# Mutating a minibinder against a bacterial transcriptional regulator

The target is a bacterial transcriptional regulator, or possibly one domain of it.

Target sequence: MKLKYVRESEVLKALAHPVRLQMVEIITSLREDECSVSTIQKKLGMPQSTVSQHLQILRNKGIIEGNKRKAAICYRVKDRYAKEILRMLTGS

Starting minibinder: MPTPQDSVRMQRRVIELAKRHGRKMKDDDEAQQAVADLAYLFQDKDGQRFVDAIGAAQHAPDDEAFRRALRRAESIRQRMVRKARRQ

In silico complex, binder last:
């Protein structure tokens, strides 16, 4: 017997932290020329190691993806459940 | 706000998970969540140094590098505990 909601549960677990929810919101709002870790760090106001640890969780669960651009990694939200959850939280 | 006791407990938990999993720590969901939660909690330089040492262990290329990084993390933790007792 297969359980339902396995992917959805993984997404919810990955988003169950205020830093990670705010990261997804920030990454969704970024333009192509703004998508670096340093931009995310500035908007969060958190130390780089904190930002790195939480970004790694989002990346490992496939919620965001990083693409190399010049000397930096550019992040985008790719998971559709994560996008819908953030839309619901922000009232869009 | 987490108490000083919460911080000590969380550091111990991270070290226990690191010892249990070794270099596979980077692939363990529980360990990743524990380190990320602790990184959020620690805003001072010593706390961030501890998180950095755990990060080095997570990405260690071999077992010796892993053990070295973990020993550094434990040294930082012990310094933080001594400092907290003086305050």
């Amino acid at each position: 017997m297969k359980l339902k909601y396995v992917r959805e549960s993984e997404v919810l677990k990955a988003l169950a932290h205020p830093v990670r929810l705010q990261m997804v919101e920030i990454i969704t709002s970024l333009r192509e020329d703004e998508c670096s870790v340093s931009t995310i760090q500035k908007k969060l106001g958190m130390p780089q190691s904190t930002v790195s640890q939480h970004l790694q969780i989002l990346r490992n669960k496939g919620i965001i993806e990083g693409n190399k651009r010049k000397a930096a990694i550019c992040y985008r939200v790719k998971d559709r459940y994560a996008k819908e959850i953030l839309r619901m939280l922000t009232g869009s | 706000m987490p108490t000083p006791q919460d911080s000590v407990r969380m550091q111990r938990r991270v070290i226990e998970l690191a010892k249990r999993h070794g270099r596979k720590m980077k692939d363990d969901d529980e360990a990743q969540q524990a380190v990320a939660d602790l990184a959020y909690l620690f805003q001072d330089k010593d706390g961030q140094r501890f998180v950095d040492a755990i990060g080095a262990a997570q990405h260690a290329p071999d077992d010796e590098a892993f053990r070295r990084a973990l020993r550094r993390a434990e040294s930082i933790r012990q310094r933080m505990v001594r400092k907290a007792r003086r305050q």

All structures and outcomes here are computed rather than measured, so real binding may differ.

## Helices 3 and 4

The first step puts tyrosine in place of Gly55, a residue on binder helix 4 that only grazes target Gln53. The variant is a poorer predicted binder and is dropped. It has no reliable placement on the target, so contacts cannot tell us why.

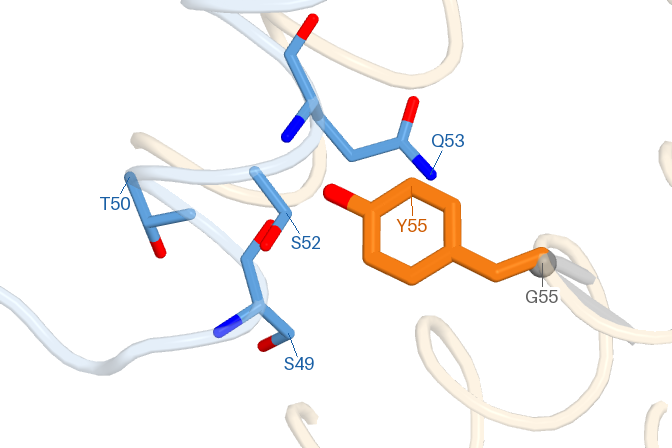
Tyrosine (new, orange) in place of Gly55 (old, gray), overlaid on the parent's pose, with target Ser49, Thr50, Ser52 and Gln53 in blue. Throughout, dashed lines are the polar contacts of just the one model drawn; only those that persist from model to model count as bonds in the text.

The next step pairs tyrosine in place of Gly55 with tyrosine in place of Gln32, which hydrogen-bonds from helix 3 to target Asn60. The pair is predicted to strengthen binding, and this design becomes the parent sequence for further mutations.

Tyr32 lies against target Gln53, Gln56 and Ile57, while Tyr55 hydrogen-bonds to target Gln48 and rests on Ser49 and Ser52. Binder Asp29 takes over the bond to Asn60, though hydrogen bonds to target Arg20 and His54 are lost. Only Tyr32 separates this design from the previous variant, so its broad ring may steady an arrangement in which Tyr55 becomes useful.

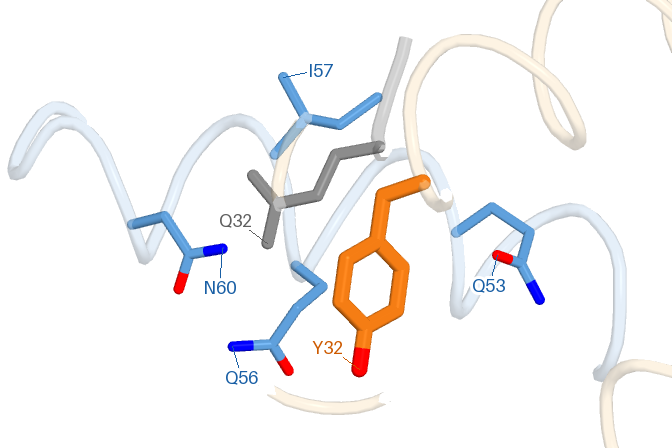
Tyrosine in place of Gln32, with target Gln53, Gln56, Ile57 and Asn60.

On helix 4, histidine goes in place of Asp52, a hydrogen-bond partner of target Ser49. The result is expected to be a much weaker binder, and Asp52 stays. No convincing complex forms, perhaps because the bulkier ring cannot meet the serine hydroxyl as the compact carboxylate does.

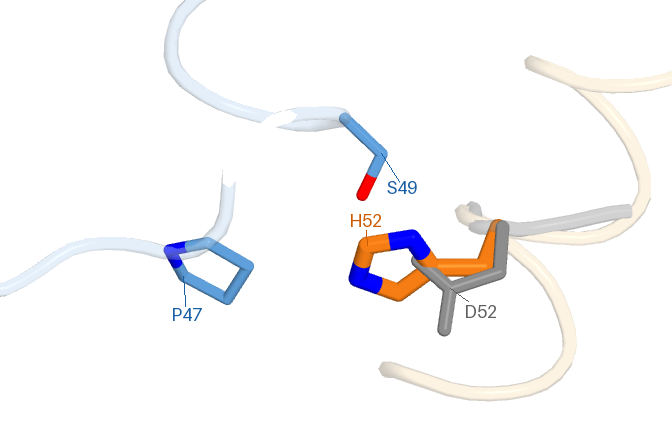
Histidine in place of Asp52, overlaid on the parent's pose, with target Pro47 and Ser49.

Two mutations follow together: glutamine in place of Tyr32, which covers target Gln53, Gln56 and Ile57, and histidine in place of binder Gln48, which touches target Pro47 and hydrogen-bonds to Ser49. They are predicted to weaken binding greatly, and neither is kept. The binder's position becomes uncertain, as it was when Gln32 last accompanied Tyr55, although the histidine may share the blame.

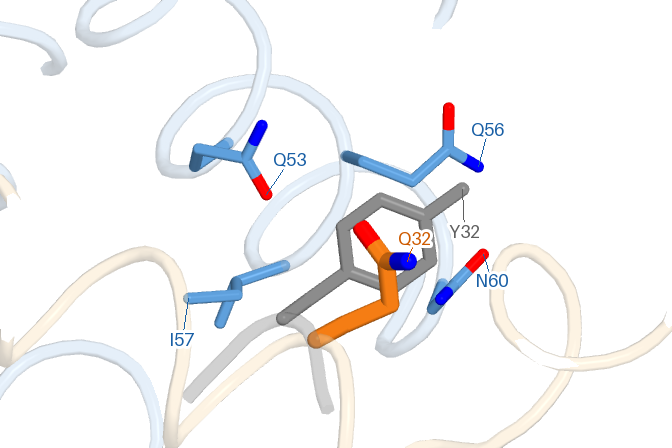
Glutamine in place of Tyr32, overlaid on the parent's pose, with target Gln53, Gln56, Ile57 and Asn60.

Next comes phenylalanine in place of Gln33, a helix 3 residue in faint contact with target Arg20 and Ile57. This is a better predicted binder and the new parent sequence. Phe33 nestles against target Lys13, Arg20, Ile57 and Lys61. Lysine and arginine carry their charges on long hydrocarbon stems, which probably join the isoleucine in making a greasy seat for the ring.

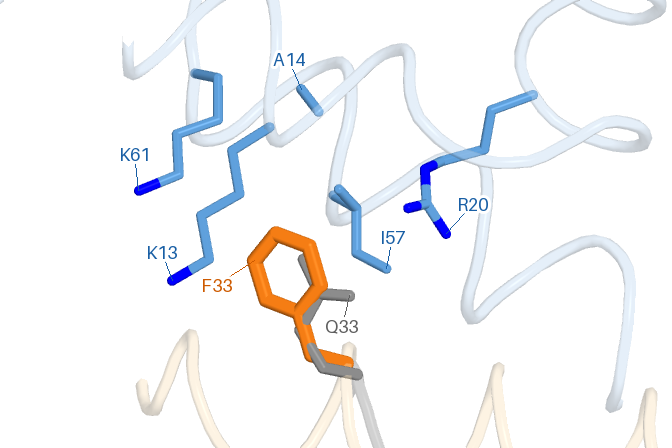
Phenylalanine in place of Gln33, with target Lys13, Ala14, Arg20, Ile57 and Lys61.

Another step combines glutamine in place of Phe33, the ring in that seat, with serine in place of Tyr55, which spans target Gln48, Ser49 and Ser52. The variant is a far poorer predicted binder and is set aside. It finds no dependable fit, plausibly for lack of aromatic surface, but the two effects cannot be separated here.

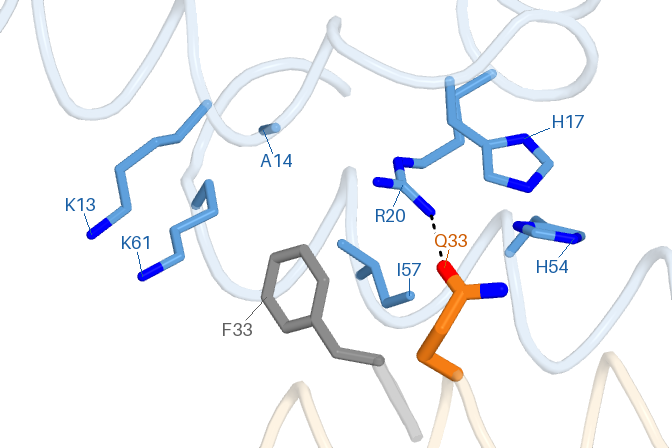
Glutamine in place of Phe33, with target residues including Lys13, Arg20, Ile57 and Lys61.

Now leucine goes in place of Tyr32 and glutamine in place of Tyr55, changing the residues over target Gln53, Gln56 and Ile57 and over target Gln48, Ser49 and Ser52. Binding is predicted to weaken sharply, so both tyrosines remain.

Leu32 still reaches Gln56 and Ile57 but loses Gln53. Binder Gln55 hydrogen-bonds to target Gln53 and the backbone of Ser49, and helix 3 gains backbone hydrogen bonds to target Thr50 and His54. These polar contacts apparently cannot replace the rings, perhaps because each must compete with water.

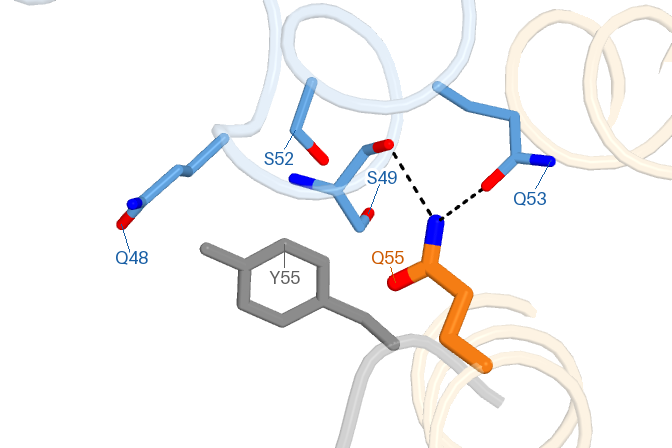
Glutamine in place of Tyr55, with target Gln48, Ser49, Ser52 and Gln53.

Binder Asp29 hydrogen-bonds to target Asn60 and forms a salt bridge with Lys61. This step puts arginine in place of Asp29, along with aspartate in place of Tyr55, the ring over target Gln48, Ser49 and Ser52. The design is expected to be a much weaker binder and is discarded. No clear binding arrangement emerges. Arginine could repel Lys61 and aspartate lacks tyrosine's reach, so either may be responsible.

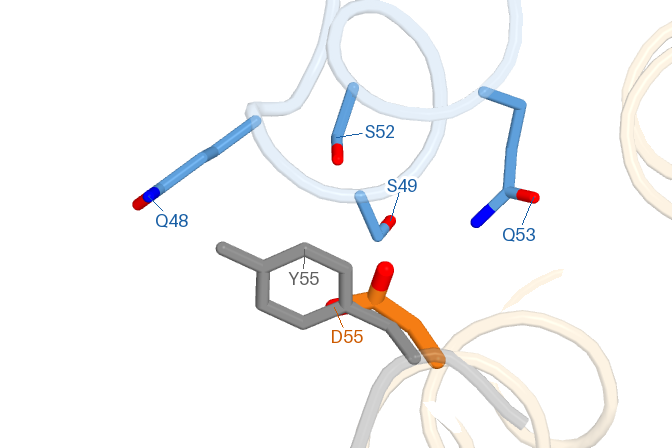
Aspartate in place of Tyr55, overlaid on the parent's pose, with target Gln48, Ser49, Ser52 and Gln53.

## The contact face and the helices around it

On helix 5, glutamine goes in place of Arg79, which has no lasting contact with the target. The mutation is predicted to weaken binding greatly and is not kept. Gln79 makes no steady contact either. Elsewhere, binder Val51 loses target Ser49, while Phe33 picks up target Ala14 and Ala36 gains a backbone hydrogen bond to target His54. These small shifts do not explain so large a drop.

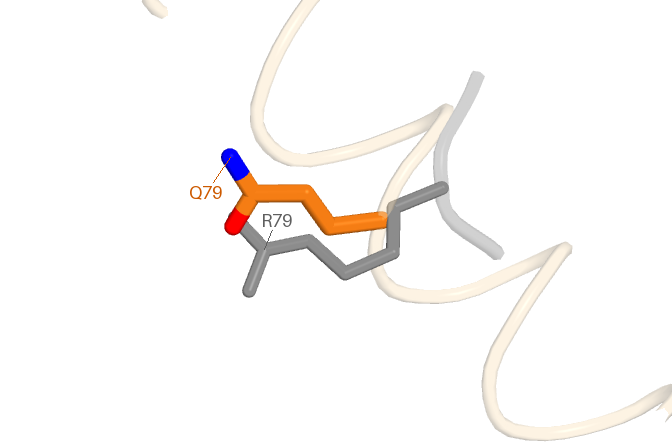
Glutamine in place of Arg79, with no target residue near enough to draw.

The following step places leucine at binder position 48, in place of a glutamine that only brushes target Pro47 in the current parent sequence. This gives a far poorer predicted binder, so the glutamine stays. The variant does not dock reliably. In earlier designs the glutamine hydrogen-bonds to target Ser49, which suggests a need for a polar tip that leucine lacks.

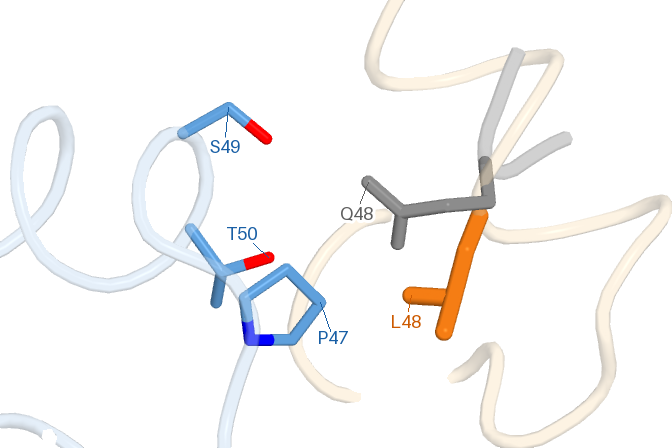
Leucine in place of binder Gln48, with target Pro47, Ser49 and Thr50.

On helix 1, arginine goes in place of Glu16, which lies off the interface. Predicted binding is essentially unchanged, and the parent sequence stands. Arg16 does not engage the target either, which may be why reversing the charge matters so little.

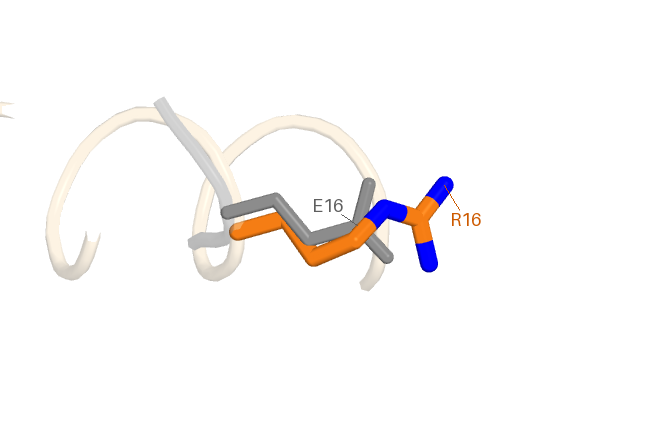
Arginine in place of Glu16, with no target residue near enough to draw.

Then come arginine in place of Lys19 on helix 1 and phenylalanine in place of Leu38 on helix 3, replacing residues without steady target contacts. The result is expected to be a stronger binder, and both mutations carry forward. Neither new side chain settles on the target. They might stabilize the binder's own fold, but neither can be credited alone.

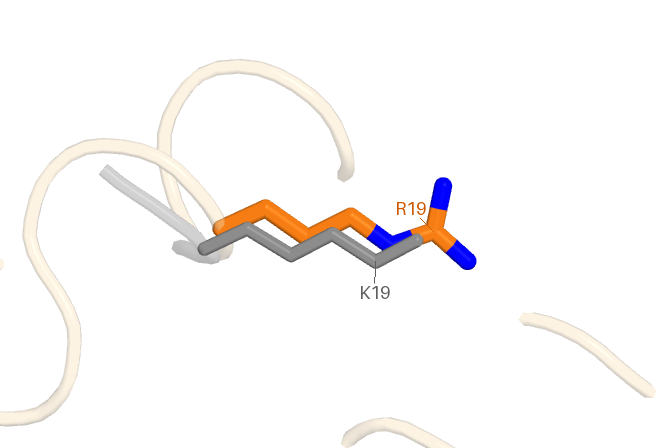
Arginine in place of Lys19, with no target residue in drawing range.

Serine in place of Tyr55 is now tested alone, at the site facing target Gln48, Ser49 and Ser52. It is predicted to weaken binding, and Tyr55 is retained. Ser55 merely skims target Gln53. Both side chains carry a hydroxyl, so in this background tyrosine's advantage probably lies in its length and flat surface.

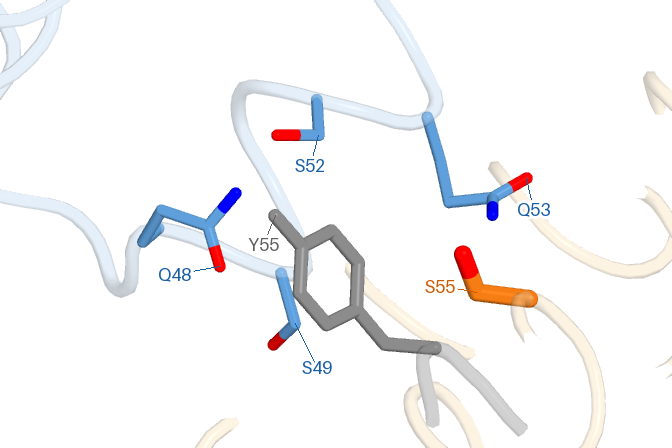
Serine in place of Tyr55, with target Gln48, Ser49, Ser52 and Gln53.

Also on helix 4, leucine goes in place of Asp46, which has no regular partner on the target. The variant is a much poorer predicted binder and is dropped. Its placement is uncertain, and the contacts offer no explanation. One possibility is that the aspartate stabilizes the start of the helix.

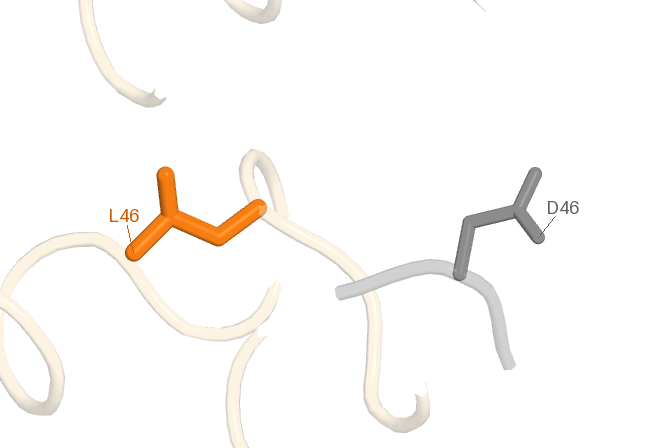
Leucine in place of Asp46, overlaid on the parent's pose, with no target residue in drawing range.

Back on helix 3, serine goes in place of Ala39, which sits against target Thr50. Predicted binding weakens greatly, so Ala39 stays. Ser39 still touches Thr50, leaving the cause unclear. Its hydroxyl may be shielded from water without gaining a hydrogen bond in return.

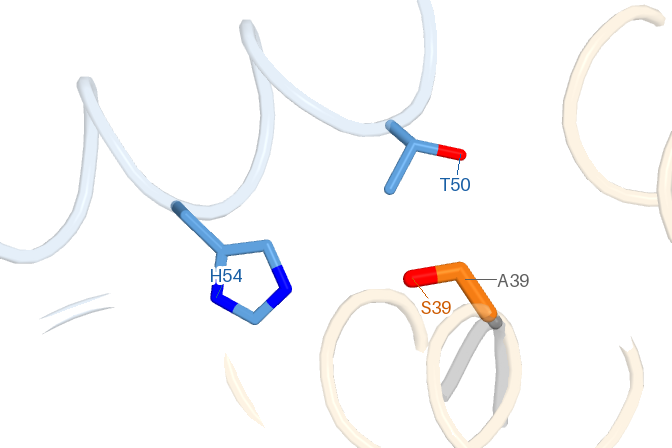
Serine in place of Ala39, with target Thr50 and His54.

On helix 1, valine goes in place of Gln11, another residue without a steady target contact. The mutation is predicted to strengthen binding and joins the parent sequence. Val11 also stays off the interface, so any benefit is presumably indirect, perhaps through packing within the binder.

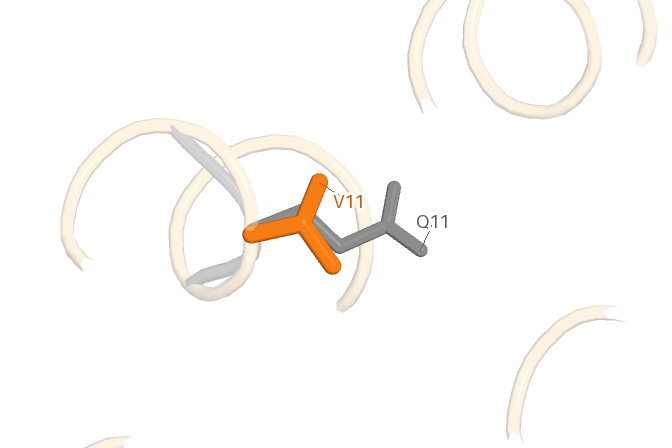
Valine in place of Gln11, with no target residue near enough to draw.

## The whole interface

The best design overall carries Val11, Arg19, Tyr32, Phe33, Phe38 and Tyr55. It is expected to be a far stronger binder than the starting design, and its modelled interface is well defined.

Final sequence: MPTPQDSVRMVRRVIELARRHGRKMKDDDEAYFAVADFAYLFQDKDGQRFVDAIYAAQHAPDDEAFRRALRRAESIRQRMVRKARRQ

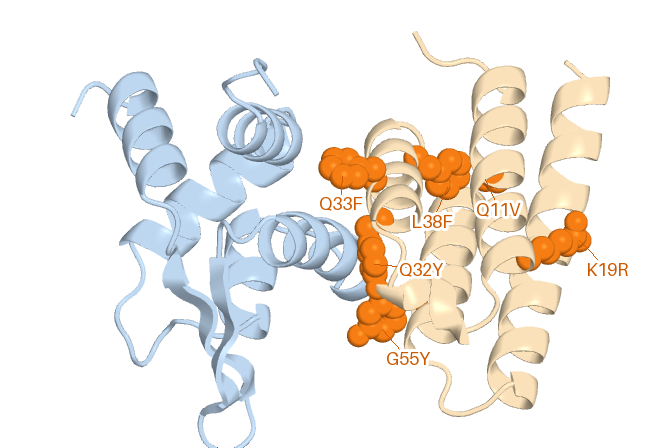
The whole final complex, with the target pale blue, the binder pale orange and side chains that differ from the start as orange spheres.

The predictions favor aromatic side chains on binder helices 3 and 4. Tyr32 covers target Gln53, Gln56 and Ile57, and Phe33 sits among target Lys13, Arg20, Ile57 and Lys61. Tyr55 lies over target Gln48, Ser49 and Ser52, and is favored when Tyr32 is present. Binder Tyr40, never varied, rests on target His17, Pro18 and Val19.

Around these rings, the predictions favor keeping the polar partners: Asp29 for target Asn60 and Lys61, and binder Gln48 and Asp52 for target Ser49. Binder Val35, Ala36, Val51 and Gln58 add further contacts, although no alternatives are tested there.

The predictions argue against trading the rings for smaller side chains, and against leucine at binder position 48, histidine at 52 or serine at 39. They also favor keeping Asp46 and Arg79, even though neither makes steady contact with the target.